Side-chain swaps in a nanobody against a Fusarium CFEM protein

The target is an extracellular membrane protein containing a CFEM domain, from the Fusarium oxysporum species complex.

Target sequence: MQFLSLLVLLAPVASSCGDNTYRCKNPDKSTAEEQAVTTKICSSLGNGYCYCNHRAEWFCDTFGEDINKFKRSCEDQGENWYWVDC

Starting nanobody, numbered sequentially along the chain: EVQLVESGGGQVETGGSLRLSCQASGSTSSIIFMAWFRQRPGKEREFVATIDADTGVTTYGSSVKGRFTISRDNAKSTVYLQMNSLKPEDTAVYYCYALKTTGQSWGQGTQVTVSS

Predicted starting complex, target first:
């Protein structure tokens, strides 16, 4: 069973984004505006990016304290701003 | 406008190494980050690695992490992909990509073939 066997069975083809990858969203904004907000926050936290294949969009790879900082920063952009995971 | 030109592709044996280069030209100050994608035969294009243009922070797809390294030479506006411990499943067309403040740019791609 062992760690290696589980990894092969449970994740045979990684989609490139792991747990705790997030993007800022707003139904009243374009995908380009959402991207600009997402990349601004992500870069300010010193995090990297990953491409979410099933959403066809770039996400911020977060960990530790940055998880909640990213989420709050999305919501702080104003009304109707929220976050989604990959 | 940003133009991306890849080089360094070719044929290599399993276990071997290759280094891809991507030279960016034009409005390169608009680049937020650069990335490598690949398209394996019969598969969708997939993310391989990214490097943030300002911070230099990198990310990797799980299938290449530990084997591939993305790096940048800021003076030459060039991004590299060092590919070690190559496997036949790494055979693909590798594309350079840039996300810009004004949109995105793709290179034309370079073929990497890993023979057994």
């Amino acid at each position: 069973m062992q760690f290696l066997s589980l990894l092969v069975l449970l994740a045979p083809v990684a989609s490139s984004c792991g747990d705790n990858t997030y993007r800022c969203k707003n139904p009243d904004k374009s995908t380009a505006e959402e991207q600009a907000v997402t990349t601004k926050i992500c870069s300010s936290l010193g995090n990297g990016y990953c491409y979410c294949n099933h959403r066809a969009e770039w996400f911020c790879d977060t960990f530790g304290e940055d998880i909640n900082k990213f989420k709050r920063s999305c919501e702080d952009q104003g009304e109707n701003w929220y976050w989604v995971d990959c | 406008e940003v133009q991306l030109v890849e080089s360094g592709g070719g044929q290599v044996e399993t276990g071997g190494s290759l280094r891809l280069s991507c030279q960016a030209s034009g409005s390169t100050s608009s680049i937020i980050f650069m990335a490598w994608f690949r398209q394996r035969p019969g598969k969708e294009r997939e993310f391989v690695a990214t490097i943030d243009a300002d911070t230099g922070v990198t990310t990797y797809g799980s299938s290449v992490k530990g084997r591939f390294t993305i790096s940048r030479d800021n003076a030459k506006s060039t991004v590299y992909l060092q590919m070690n411990s190559l496997k036949p499943e790494d055979t693909a067309v590798y594309y350079c990509y840039a996300l810009k403040t004004t949109g995105q740019s793709w290179g034309q791609g370079t073929q990497v073939t890993v023979s057994s």

All structures and changes in binding described here are computed, and none has been checked by experiment.

The first variant combines F33L and M34V in CDR1, and its rank is essentially unchanged. Leucine lies against target Y49 and W58 just as phenylalanine does, suggesting that these rings need a hydrophobic partner but not necessarily an aromatic one. Neither side chain at binder position 34 makes steady contact. The starting design remains the template on which further swaps are made.

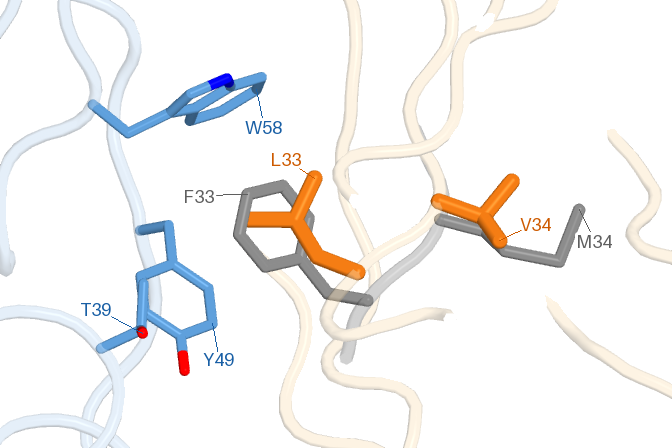
F33L and M34V near target T39, Y49 and W58, with old side chains in gray, new ones in orange and target residues in blue. Throughout, dashed lines are the polar contacts of just the one model drawn; the text goes by what most predictions agree on, which may be fewer bonds.

I32N with F33M, also in CDR1, ranks higher. Asparagine keeps the contact with target T39, and methionine keeps those with target Y49 and W58. Binder L99 now reaches target W58, while binder V57 loosens from target N47. Flexible methionine may fit the rings better, or polar asparagine may suit the threonine, but the effects cannot be separated. This becomes the template.

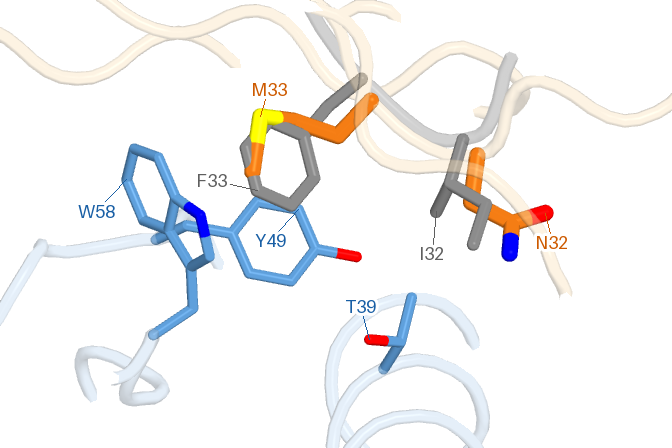
F33M and I32N beside target T39, Y49 and W58.

Pairing M33V with the CDR2 swap D52N is predicted to weaken binding sharply. The complex has no reliable arrangement from which to read new contacts. In the template, binder D52 hydrogen-bonds to target S43 and Y49, and a neutral amide may accept those bonds less well than a carboxylate. Valine may also be too short to replace methionine against the target's rings.

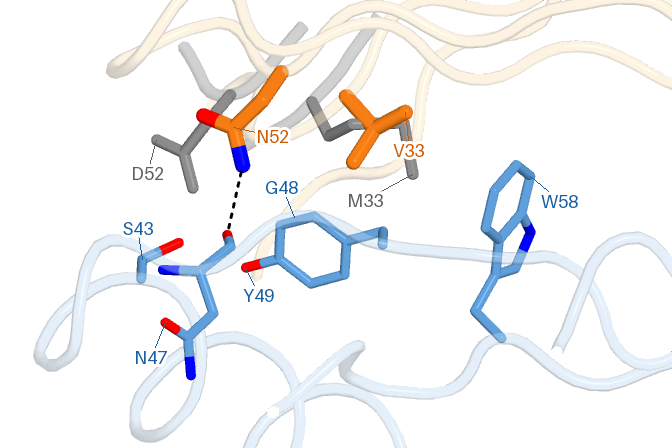
D52N and M33V with target S43, N47, G48, Y49 and W58.

T50L in CDR2 and Y97T in CDR3 together rank far lower, with the nanobody's placement uncertain. Both original residues touch target W58, and the tyrosine also hydrogen-bonds to it. Threonine probably cannot reach as far as tyrosine, while leucine may crowd the space at binder position 50.

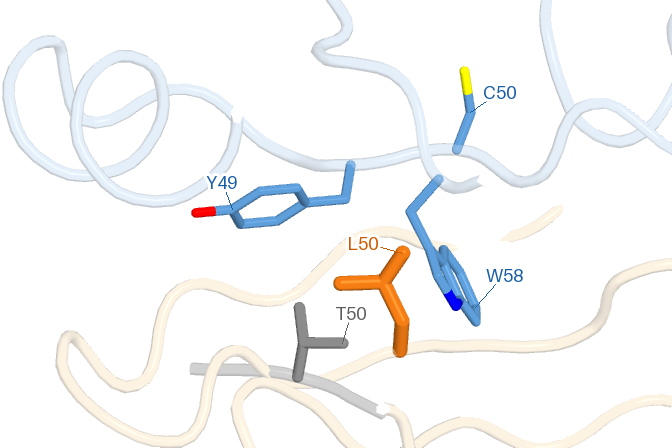
T50L near target Y49, C50 and W58.

With M33E and T50N, predicted binding is much weaker. The nanobody docks differently: its E33 forms a salt bridge with target R55 and a hydrogen bond with target Y82, which its N50 also touches. Both positions previously faced target W58, so the added charge and polarity seem poorly suited to the original aromatic site.

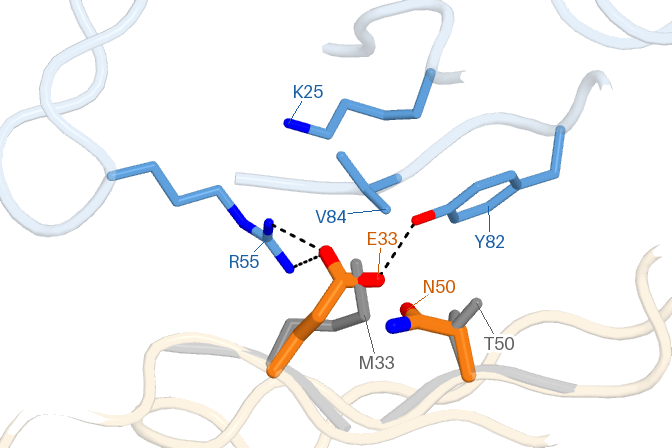
M33E and T50N with target K25, R55, Y82 and V84, the old binder laid onto the new pose.

The variant carrying D52H and, in CDR3, L99F ranks much lower and finds no dependable binding mode. Histidine replaces the carboxylate that bonds to target S43 and Y49, and phenylalanine adds bulk where leucine meets target Q35 and W58. Either could be responsible.

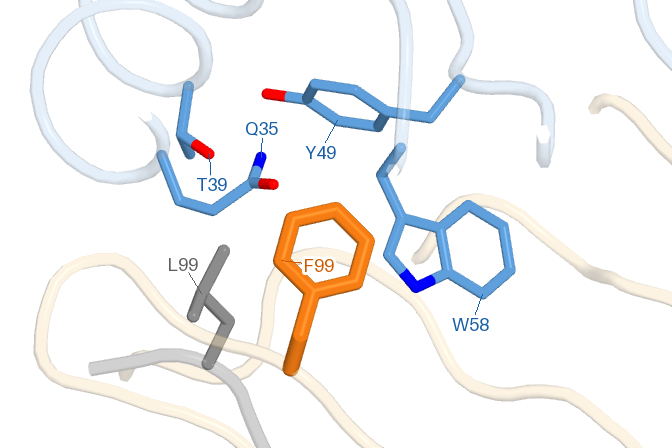
L99F among target Q35, T39, Y49 and W58.

T50Y and D54T, both in CDR2, bring a large fall in rank, and the docking is again unresolved. Binder D54 only grazes target S43, so the likelier cause is a large ring replacing the small threonine next to target W58.

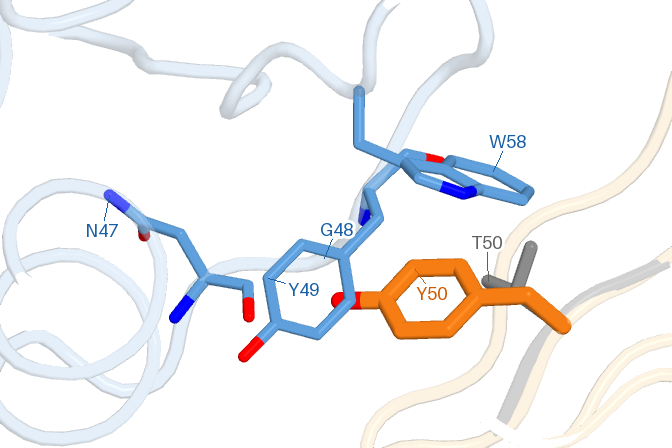
T50Y with target N47, G48, Y49 and W58, the variant laid onto the earlier design's pose.

Combining T50V with T101N in CDR3 is predicted to strengthen binding. Valine has threonine's shape with a methyl in place of the hydroxyl, and it touches target Y49 as well as W58. Asparagine settles against target A36, which the old threonine only brushed. Binder F47, T59 and L99 give up contacts with target C50, G48 and W58, respectively. A greasier side chain of the same size plausibly suits the rings, though either swap could supply the gain. Both pass into the template.

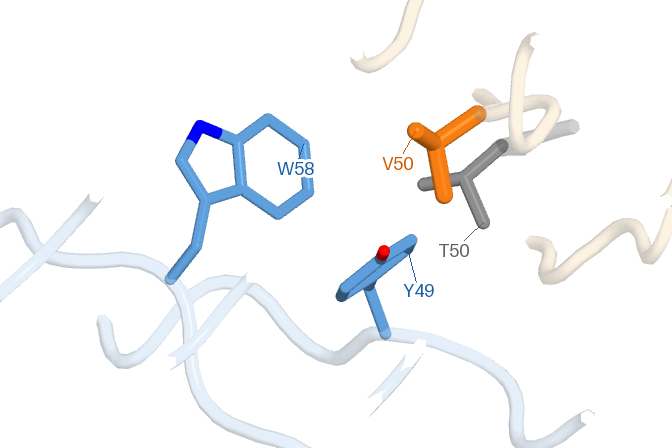
T50V beside target Y49 and W58.

N32D plus D52T ranks far below the template. Binder D32 still meets target T39, but T52 merely rests against target Y49, without the hydrogen bonds to it and S43. The newly gained contacts of binder V50 with target Y49 and binder N101 with target A36 also go. The missing hydrogen bonds are a likely cause, although the new charge in CDR1 may contribute.

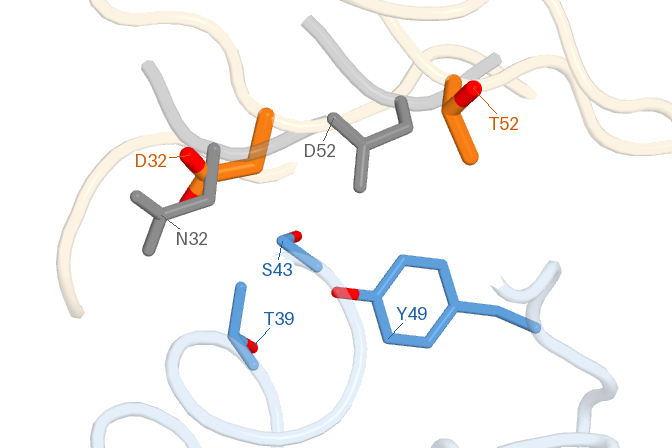
D52T and N32D near target T39, S43 and Y49.

For N32M with Y97H, the prediction is a steep loss of binding. Methionine reaches target A36 as well as T39, and histidine preserves both the hydrogen bond and the packing with target W58. Binder V50 parts from target Y49 and binder N101 from target A36, but the contacts do not readily explain so large a drop.

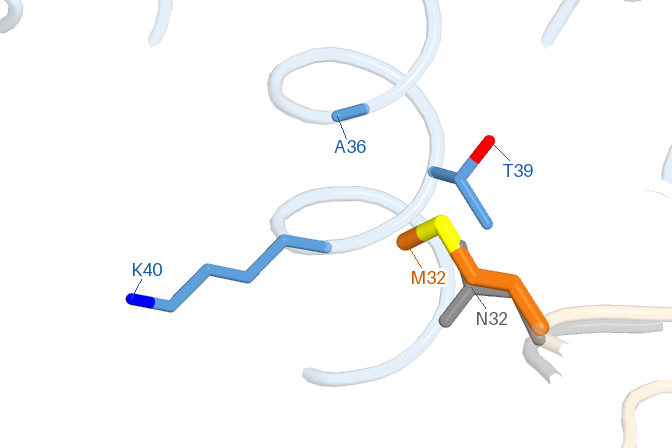
N32M with target A36, T39 and K40.

V50F together with L99S ranks much lower, leaving no trustworthy model of the complex. Phenylalanine is hydrophobic but probably too big for valine's place against target Y49 and W58, echoing the leucine and tyrosine variants. Serine also removes most of the side chain that meets target Q35.

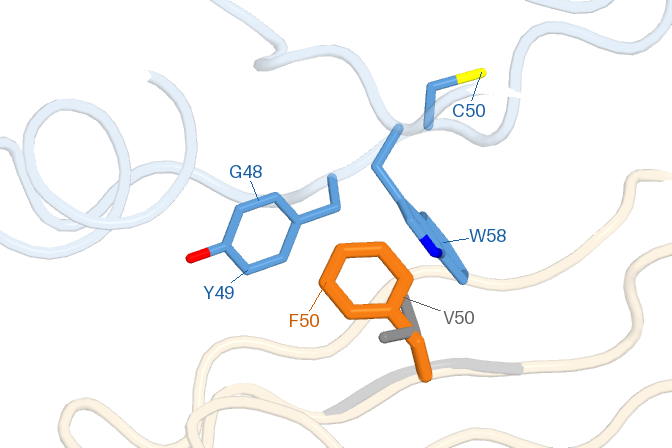
V50F near target G48, Y49, C50 and W58, the variant laid onto the earlier design's pose.

Swapping N32A, V57P and N101F at once, one in each CDR, is predicted to weaken binding greatly. Alanine lets go of target T39, proline meets target Y49, and phenylalanine touches target A32 instead of A36. The whole nanobody shifts, bringing its framework against target A11, V13 and A14, while binder F47 leaves target Y51 and binder D52 loses its bond to target S43. The new contacts apparently do not repay those losses.

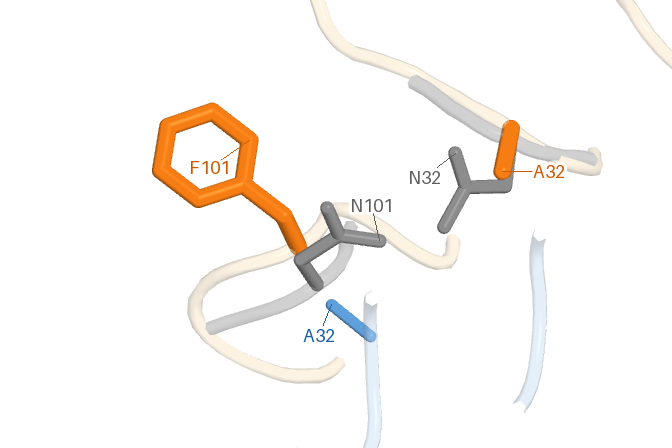
N101F and N32A with target A32, the old binder laid onto the new pose.

T59D in CDR2, alongside L99I, drops the rank a long way and leaves the binding mode in doubt. Binder T59 lies against target Y49 and hydrogen-bonds to its backbone, and aspartate lacks both threonine's methyl and its donor hydroxyl. Isoleucine's different branching could also disturb the fit at target Q35.

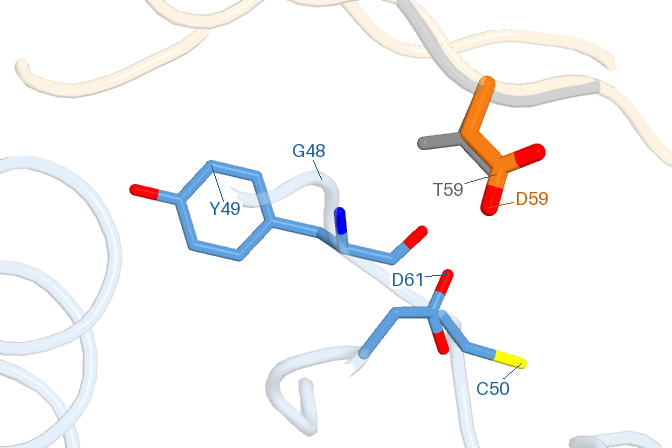
T59D with target G48, Y49, C50 and D61, the variant laid onto the earlier design's pose.

The variant with M33L, D54N and N101T ranks higher. Leucine keeps target Y49 and W58 and adds T39, which binder N32 releases. Binder N54 still only skims target S43, but neighboring T55 now rests on it. The restored T101 holds the contact with target A36, while binder V50 slips off target Y49. Leucine bridging the target's helix and rings is an attractive explanation, but it gave no gain in the first variant, so its surroundings or the other swaps may matter. All three are carried forward as the template.

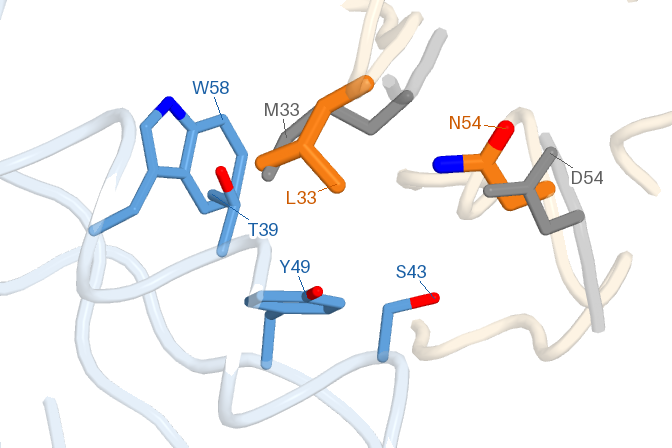
M33L and D54N near target T39, S43, Y49 and W58.

D52S with the CDR3 swap G103R gives far weaker predicted binding. Serine bonds to the backbone of target Y49 and no longer to S43, and arginine finds no steady partner where glycine was close to target A32. The nanobody slides, separating its L33 from target T39 and its T55 from target S43. Serine seems unable to reproduce aspartate's anchoring, though losing the flexible glycine may also count.

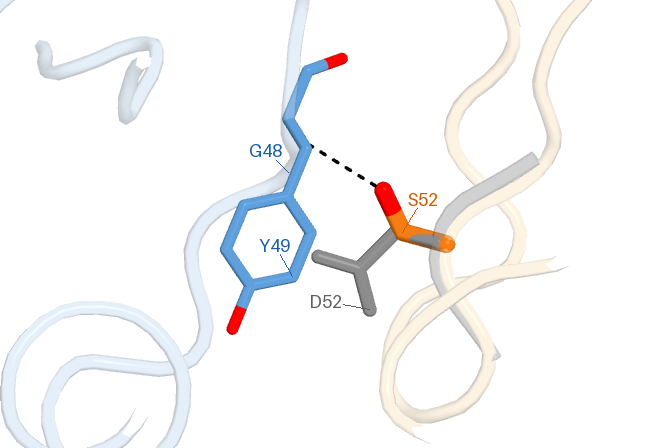
D52S beside target G48 and Y49, the old binder laid onto the new pose.

L33D and V57I send the rank far down. Aspartate abandons leucine's contacts with target T39, Y49 and W58 for a salt bridge with target R55 in a different docking. Isoleucine ends up just within reach of target D85, having left the loop at target G46 to G48. The resemblance to the M33E variant suggests that an acid at binder position 33 is incompatible with the original site.

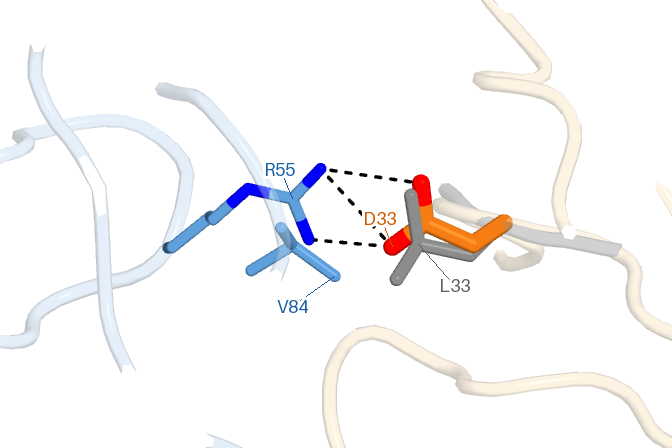
L33D with target R55 and V84, the old binder laid onto the new pose.

D52E paired with G103S is predicted to weaken binding substantially. Glutamate keeps the charge but lies against target G48 and bonds to the Y49 backbone, losing S43, while serine makes no lasting contact. The nanobody shifts, and its T59 loses its own bond to the target Y49 backbone. Length thus appears to matter as well as charge at binder position 52, though the glycine swap again clouds the comparison.

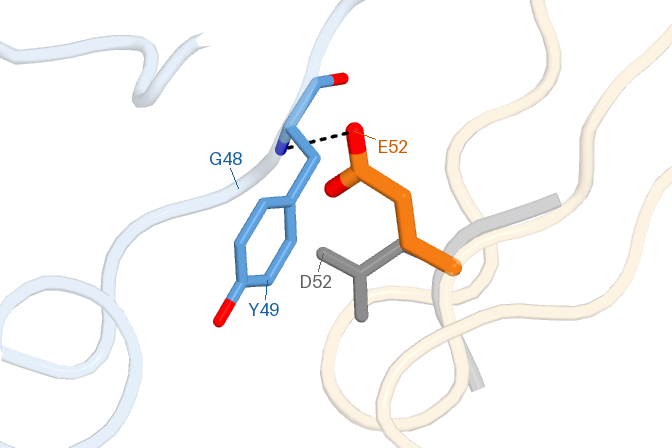
D52E beside target G48 and Y49, the old binder laid onto the new pose.

The best design overall is the template produced by M33L, D54N and N101T. It differs from the start by I32N, F33L, T50V and D54N, ranks far higher, and has a confidently predicted interface.

Final sequence: EVQLVESGGGQVETGGSLRLSCQASGSTSSINLMAWFRQRPGKEREFVAVIDANTGVTTYGSSVKGRFTISRDNAKSTVYLQMNSLKPEDTAVYYCYALKTTGQSWGQGTQVTVSS

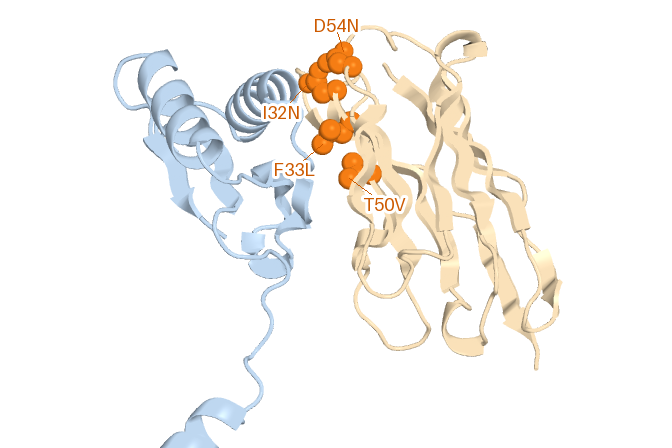
The final complex, with the target in pale blue, the binder in pale orange and side chains that differ from the start as orange spheres.

The predictions favor a binder that surrounds target W58 and its aromatic neighbors Y49 and Y51 with hydrophobic side chains. Binder L33, A35, V50, Y97 and framework residues F37 and F47 do this, with Y97 adding a hydrogen bond. Position 33 does best with a fairly long hydrophobic residue such as leucine or methionine, and position 50 with a small branched one such as valine. The preferred polar anchors are binder D52, bonded to target S43 and Y49, and binder T59, bonded to the target Y49 backbone. At the edges, binder T55 and T101 rest on target S43 and A36.

On the binder, the predictions argue against an acid at 33, anything larger than valine at 50, and replacing D52, even with asparagine or glutamate. Variants that alter T59, Y97, L99 or G103 also rank far lower. Because every swap comes with at least one other, these preferences are inferred from patterns across variants, and they are firmest at the repeatedly sampled positions 33, 50 and 52.